# Designing a nanobody against an archaeal DUF59 protein

The target was a DUF59 domain-containing protein from Archaea.

Target sequence: MNKQEILRILEKIYDPEHPVSVVEMGIVEEDDIEIGEKVRVRFKPTSPFCPMGALIGVVIKYGLEKALNQEVDVEVKPGTHVNESMVNSMMKDRKRYEEIINRLISSGQMERFVKL

Starting nanobody, numbered sequentially along the chain: EVQLVESGGGVVQPGGSLRLSCAASGFTISNSPMYWYRQAAGIERELIASIAPNGFTYYVDSVKGRFTISRDNSENTMYLQMNSLRAEDTGLYYCAKRGSTFDINSPDPISWTDVWGQGTLVTVSS

Computed backbone of the complex, before any changes:
């Protein structure tokens, strides 16, 4: 598995506010992808004050884990969001993360953002 | 109170140009995703262009290369420069601000609240 495979998956994960991928928007760039024992992806919201910052992280993590069938670490790129600590804590709490995903799936909203 | 006021519409010949303005009040335009929609007679509004807070711009294929979205933060105003106008560009043009909330405790976690201007009419005819 290499960074180009990860980027191809990310091209099918869309920004909640614009009908373009997180890659085309510059939310995730190649240098934000780390491949070790586990894949780690950092993302940069379009604004430090973006109210959708947590949602963007959840959508990226869900799309990658679904496509790769393995756990992926997703976090805010340091210094790019005023609430990065809260967002990152939520992403690391598996129970909280799964509750959010289940609500996005059952409401039909997740399929708008993840088009694998 | 958030308000959007469009201006700059009018009658223009095919191949002509117009510049639409969207004056915003009650919020800082550069902190919000901003959108241009158009509505031809008898159909629903369609998104034609958008600009993100980080400056990224999106255009639908039918206007790509002809229309340019921009903003002037000192005037709190968004623009749509329309070149090479065609008869099918005729319609009411709306600017929009999309407010969004993400409530992780709600069964429907994402809510959208849109603010629209009243629209400005563009007529392309010979």
């Amino acid at each position: 598995m290499n960074k180009q495979e990860i980027l191809r998956i990310l091209e099918k994960i869309y920004d909640p506010e614009h009908p373009v991928s997180v890659v085309e928007m510059g939310i995730v760039e190649e240098d934000d992808i780390e491949i070790g024992e586990k894949v780690r992806v950092r993302f940069k919201p379009t604004s430090p004050f973006c109210p959708m910052g947590a949602l963007i992280g959840v959508v990226i993590k869900y799309g990658l884990e679904k496509a790769l069938n393995q756990e992926v670490d997703v976090e805010v790129k340091p210094g790019t969001h005023v609430n990065e600590s809260m967002v990152n804590s939520m992403m690391k709490d598996r129970k909280r993360y799964e509750e959010i995903i289940n609500r996005l799936i059952s409401s039909g909203q997740m399929e708008r953002f993840v088009k694998l | 109170e958030v308000q959007l006021v469009e201006s700059g519409g009018g009658v223009v010949q095919p191949g002509g140009s117009l510049r639409l303005s969207c004056a915003a009040s009650g919020f800082t335009i550069s902190n919000s995703p901003m959108y241009w929609y158009r509505q031809a007679a008898g159909i629903e509004r369609e998104l034609i262009a958008s600009i993100a807070p980080n400056g990224f711009t999106y255009y639908v294929d039918s206007v790509k290369g002809r229309f340019t979205i921009s903003r002037d933060n000192s005037e709190n105003t968004m623009y749509l420069q329309m070149n090479s106008l065609r008869a099918e560009d005729t319609g009411l043009y709306y600017c929009a601000k999309r407010g969004s909330t993400f409530d992780i405790n709600s069964p429907d976690p994402i809510s959208w609240t849109d603010v629209w201007g009243q629209g400005t009419l563009v007529t392309v005819s010979s």

All structures and binding outcomes here were computed, not measured.

1. Asn54His/Tyr58Arg gave a large predicted loss against the starting design, which remained the template (the best design so far). Binder Asn54 had formed a backbone-to-backbone hydrogen bond with target Thr46, and binder Tyr58 had rested on target Pro19 and Val20. The mutant could not be placed reliably on the target, so its contacts offered no explanation.

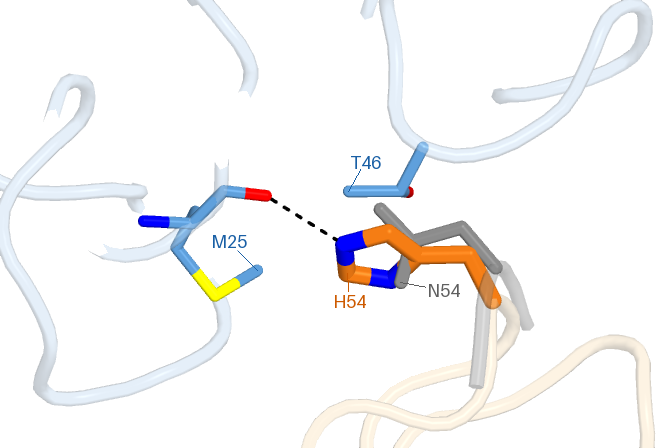
Asn54His with target Met25 and Thr46, showing the old side chain in gray, the new one in orange and target residues in blue. In every panel, a dashed line is a polar contact in that particular model; only those that persist from model to model count as bonds in the text.

2. Phe56Tyr/Phe102Ile left predicted binding about the same, and the template stayed. Binder Tyr56 still lay against target Val20, Glu24 and Met25 and added a hydrogen bond to Glu24. Binder Ile102 kept target Leu55 but traded Ala54 for Pro51 and Met52, while binder Ser100 lost its hold on target Glu17 and Met52. These changes may have offset one another.

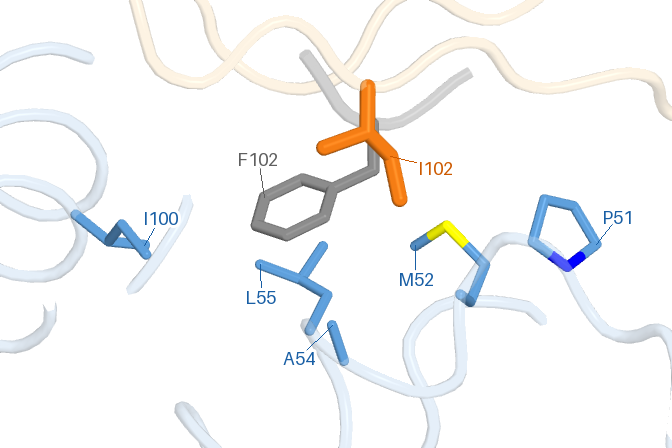
Phe102Ile with target Pro51, Met52, Ala54 and Leu55.

3. Phe102Tyr/Asn105Asp was predicted to impair binding. Binder Tyr102, in CDR3, met target Ile100 instead of Ala54 and Leu55, perhaps because its hydroxyl suited that nonpolar patch poorly. Binder residue 105, previously grazing target Arg96 and Arg103, now grazed only Arg103.

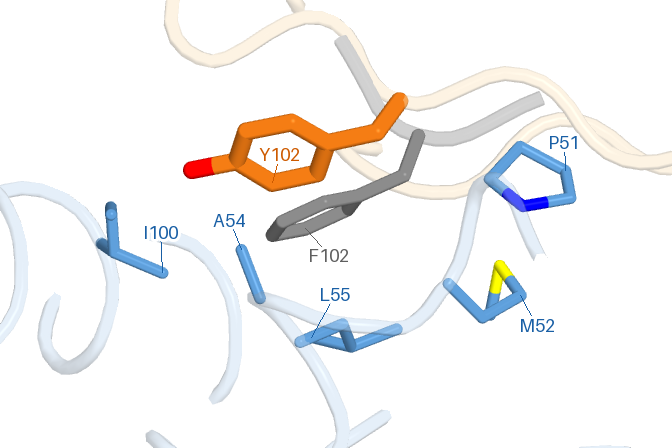
Phe102Tyr with target Ala54, Leu55 and Ile100.

4. Pro33Ser brought a predicted gain and became the template. This CDR1 serine kept proline's contact with target Glu17 and added hydrogen bonds to Glu17 and His18. Unlike proline, serine can donate hydrogen bonds, which probably suited this polar stretch of loop. The backbone of binder Asn105 also gained a hydrogen bond to target Arg103.

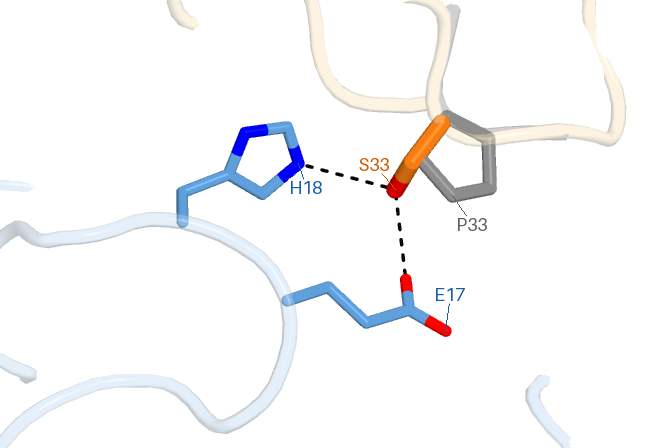
Pro33Ser with target Glu17 and His18.

5. Tyr58Val/Ser106Trp produced a large predicted loss. Binder Val58 still touched target Pro19 and Val20, though a smaller side chain may have covered them less well. Binder Trp106 found no lasting contact where serine had brushed target Arg103, and binder Asn105 lost its bond to that arginine.

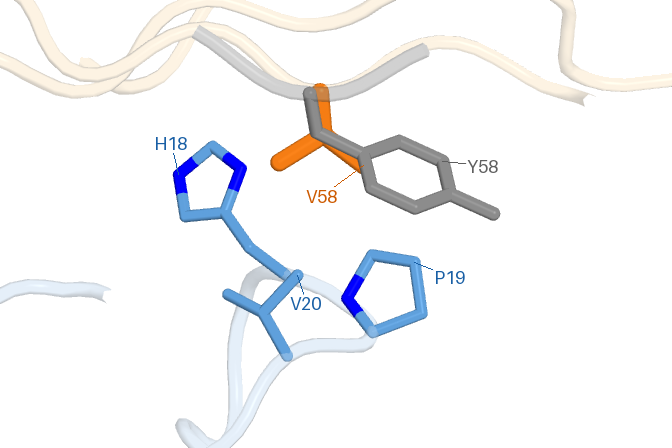
Tyr58Val with target His18, Pro19 and Val20.

6. Tyr35Leu/Asp108Ser was predicted to impair binding greatly. Lacking a hydroxyl, binder Leu35 gave up the hydrogen bond to the backbone of target Glu17. Binder Ser108 gained a backbone bond to target Arg103, but binder Ile104 lost its own, and binder Pro109 left target Arg103 and Leu104. Either site could have been responsible.

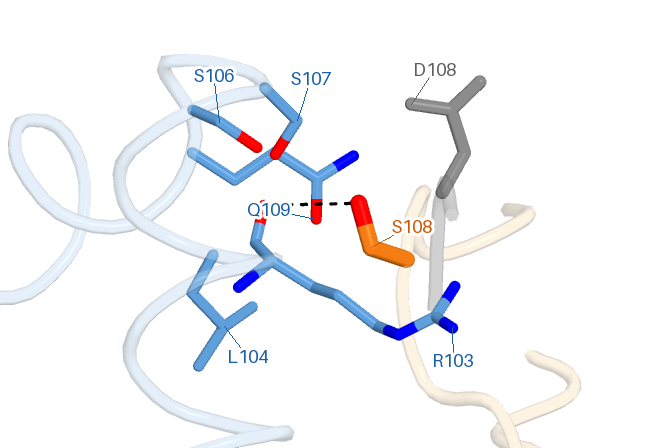
Asp108Ser with target Arg103, Leu104, Ser107 and Gln109.

7. Ser33Val/Thr101Lys led to a large predicted loss. Binder Val33 touched target Glu17 and His18 without serine's hydrogen bonds, supporting the inference that those bonds mattered. However, binder Lys101 also lost threonine's faint contact with target Met52, and binder Trp112 came off that methionine.

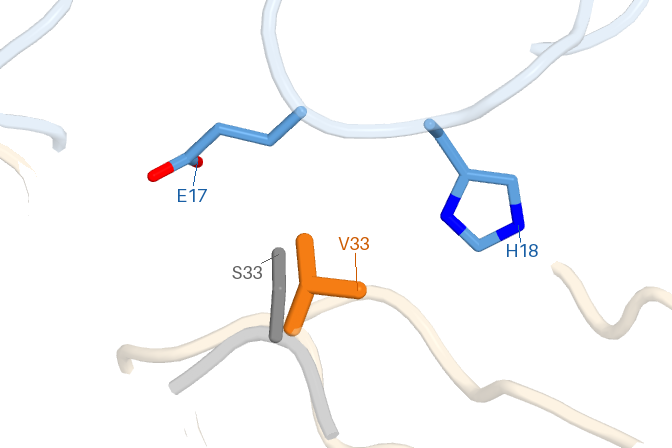
Ser33Val with target Glu17 and His18.

8. For Tyr35Arg/Ser100Asp, the result was a predicted loss. Binder Arg35 preserved the bond to the backbone of target Glu17. Binder Asp100 stayed against target Met52 but replaced serine's hydrogen bond to Glu17 with a nearby negative charge, making repulsion a likely contributor.

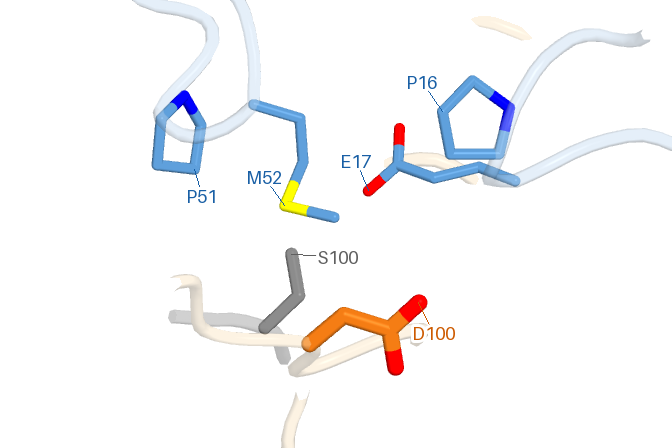
Ser100Asp with target Pro16, Glu17, Pro51 and Met52.

9. Phe56Lys/Ile104Pro was predicted to improve binding, and both edits joined Pro33Ser in the template. Binder Lys56, in CDR2, kept target Met25 but released Val20 and Glu24. Binder Pro104 retained isoleucine's contacts with target Arg96 and Ile100 and its backbone bond to Arg103. Binder Ala52 and Phe102 newly reached target Thr46 and Ile100, respectively. Proline may have stiffened CDR3, or lysine may have complemented the charge of target Glu24, but neither edit was tested alone.

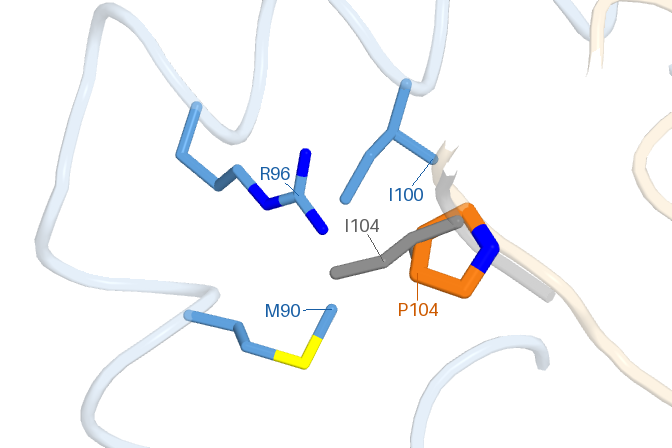
Ile104Pro with target Met90, Arg96 and Ile100.

10. Pro109Ile made little difference to predicted binding and was not kept. Like proline, binder Ile109 leaned on target Arg103 and Leu104. New hydrogen bonds, including those from the backbone of binder Ser106 and Pro107 to target Arg103, may have been offset by binder Ile110 losing its bond to target Gln109.

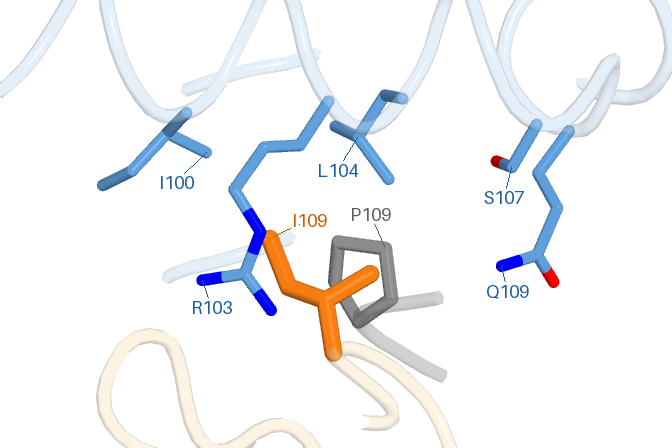
Pro109Ile with target Arg103, Leu104 and Gln109.

11. Ser50Ile/Ile110Met gave a large predicted loss. Binder Ser50 had hydrogen-bonded to target His18, while binder Ile110 had nestled among target Leu55, Leu104, Gln109 and Phe113. Removing the hydroxyl or reshaping that mostly nonpolar contact could have hurt, but the modelled complex was too uncertain to tell.

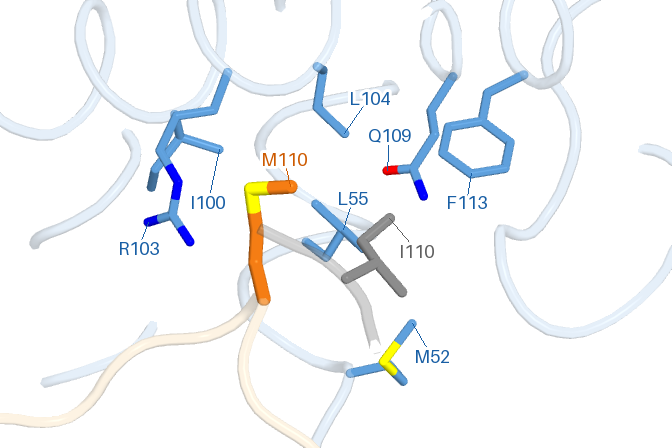
Ile110Met with target Leu55, Leu104, Gln109 and Phe113.

12. Asn31Glu/Trp112Tyr yielded a predicted gain, and both edits entered the template. Binder Tyr112 exchanged tryptophan's packing against target Pro16, Glu17 and Met52 for a hydrogen bond to the Pro16 backbone. That bond plausibly helped. Binder residue 31 had no stable target contact before or after, although an indirect contribution remained possible.

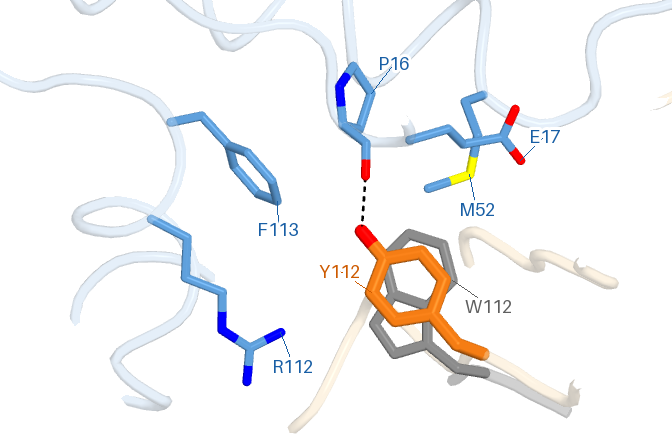
Trp112Tyr with target Pro16, Glu17 and Met52.

13. Arg98Lys/Phe102Leu was predicted to impair binding severely. Binder residue 98 only skimmed target Glu17 in either form. Binder Leu102 kept target Leu55 but lost Ala54 and Ile100, suggesting that the ring spanned this helical surface better. Yet isoleucine had been tolerated there in mutant 2, so losing the ring did not fully explain the result.

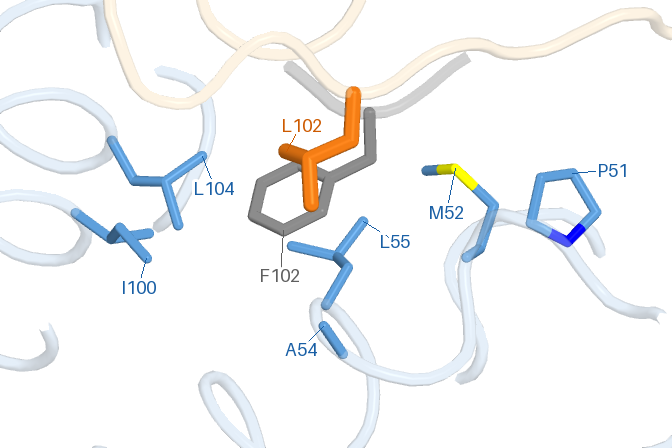
Phe102Leu with target Ala54, Leu55 and Ile100.

14. With Ile110Val/Tyr112Leu came a predicted loss. The shorter binder Val110 no longer reached target Leu104, though its other contacts survived. Binder Leu112 lost the hydrogen bond to target Pro16 and merely brushed Met52. Looser packing, the missing hydroxyl or both may have contributed.

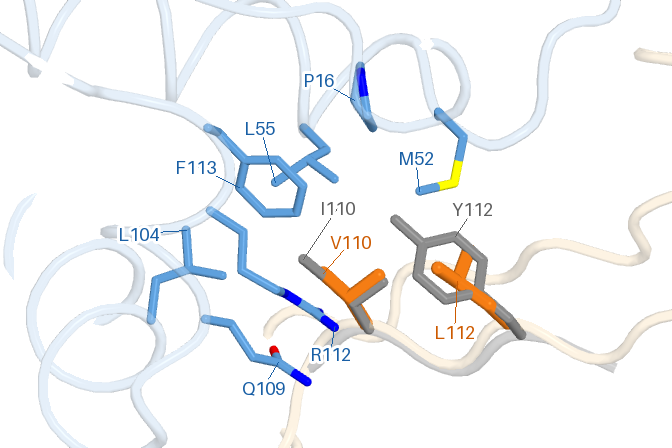
Ile110Val/Tyr112Leu with target Pro16, Met52, Leu55, Leu104 and Phe113.

15. Ala52His/Thr101Leu caused a large predicted loss. Binder His52 stayed on target His18 but touched Met25 instead of Thr46, and binder Ser33 lost its hydrogen bonds to target Glu17 and His18. Binder residue 101 still only grazed target Met52. The bulkier histidine may have crowded the target loop away from CDR1.

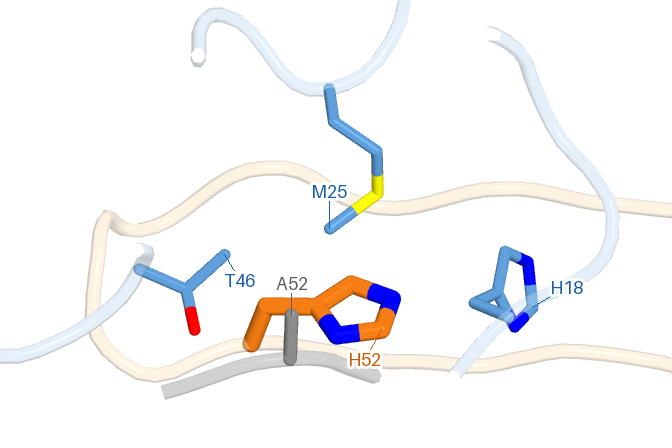
Ala52His with target His18, Met25 and Thr46.

16. Ala52Tyr/Ser100Tyr was predicted to impair binding sharply. Binder Tyr52 also swapped target Thr46 for Met25, while binder Tyr100 lay against target Glu17, Met52 and Leu55 without serine's hydrogen bond. Binder Ser50 lost its bond to target His18, and binder Leu47 and Tyr58 left target Pro19. Added bulk again seemed to disturb the fit around this loop.

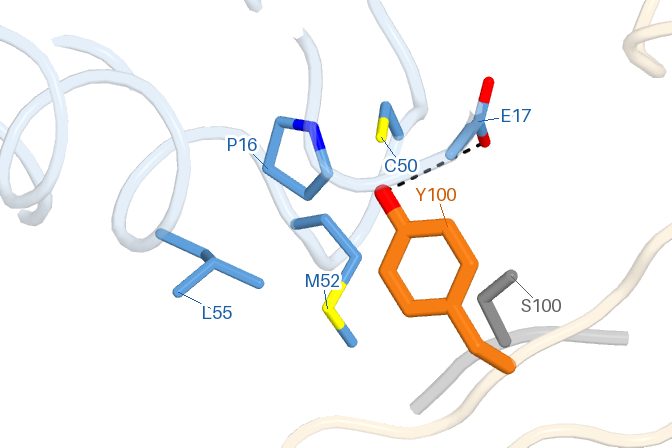
Ser100Tyr with target Glu17, Met52 and Leu55.

17. Tyr35Phe/Phe102Val resulted in a predicted loss. Binder Phe35 touched target Glu17 and His18 but lacked the hydroxyl for bonding to the Glu17 backbone. Binder Val102 lost target Ala54, Leu55 and Ile100, probably because it was too short. The effects of the two edits could not be separated.

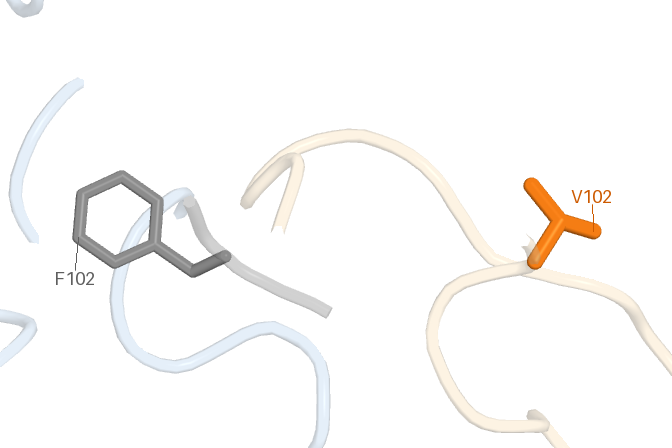
Phe102Val, with the old binder overlaid on the new pose and no target residue near enough to draw.

The best design was mutant 12, which carried Asn31Glu/Pro33Ser/Phe56Lys/Ile104Pro/Trp112Tyr. It showed a large predicted gain over the start, and its interface was modelled with confidence.

Final sequence: EVQLVESGGGVVQPGGSLRLSCAASGFTISESSMYWYRQAAGIERELIASIAPNGKTYYVDSVKGRFTISRDNSENTMYLQMNSLRAEDTGLYYCAKRGSTFDPNSPDPISYTDVWGQGTLVTVSS

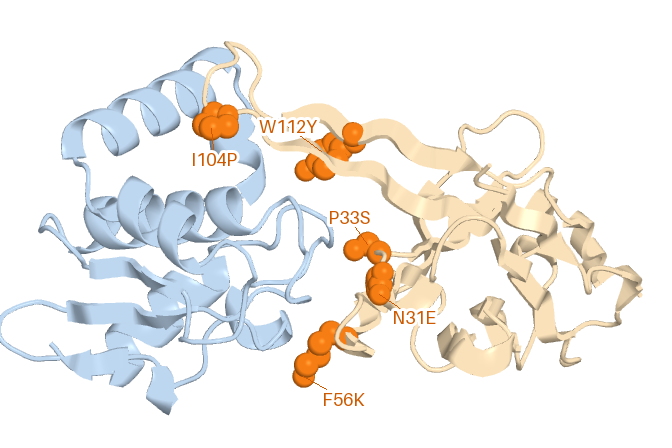
The final complex, with the target in pale blue, the binder in pale orange and side chains changed from the start as orange spheres.

Along the target loop from Pro16 to Val20, the predictions favored hydrogen-bonding side chains: serine at binder positions 33, 50 and 100, and tyrosine at 35 and 112. Only Ser33 was shown to help by a single edit, so the other preferences were inferred from paired edits. Nearby, the favored binder kept a small Ala52, Asn54 bonded to target Thr46, Lys56 against target Met25, and Tyr58 over target Pro19 and Val20.

On the target's helices, the predictions favored nonpolar CDR3 side chains. Binder Phe102 spanned target Ala54, Leu55 and Ile100, binder Ile110 sat among target Leu55, Leu104 and Phe113, and binder Pro104 kept a backbone bond to target Arg103. Binder position 109 accepted proline or isoleucine.

In the binder, the predictions argued against bulk at 52, bulk or negative charge at 100, and shortening 58, 102 or 110 to valine. They also disfavored replacing the hydroxyl-bearing residues facing target Pro16, Glu17 and His18 with nonpolar ones.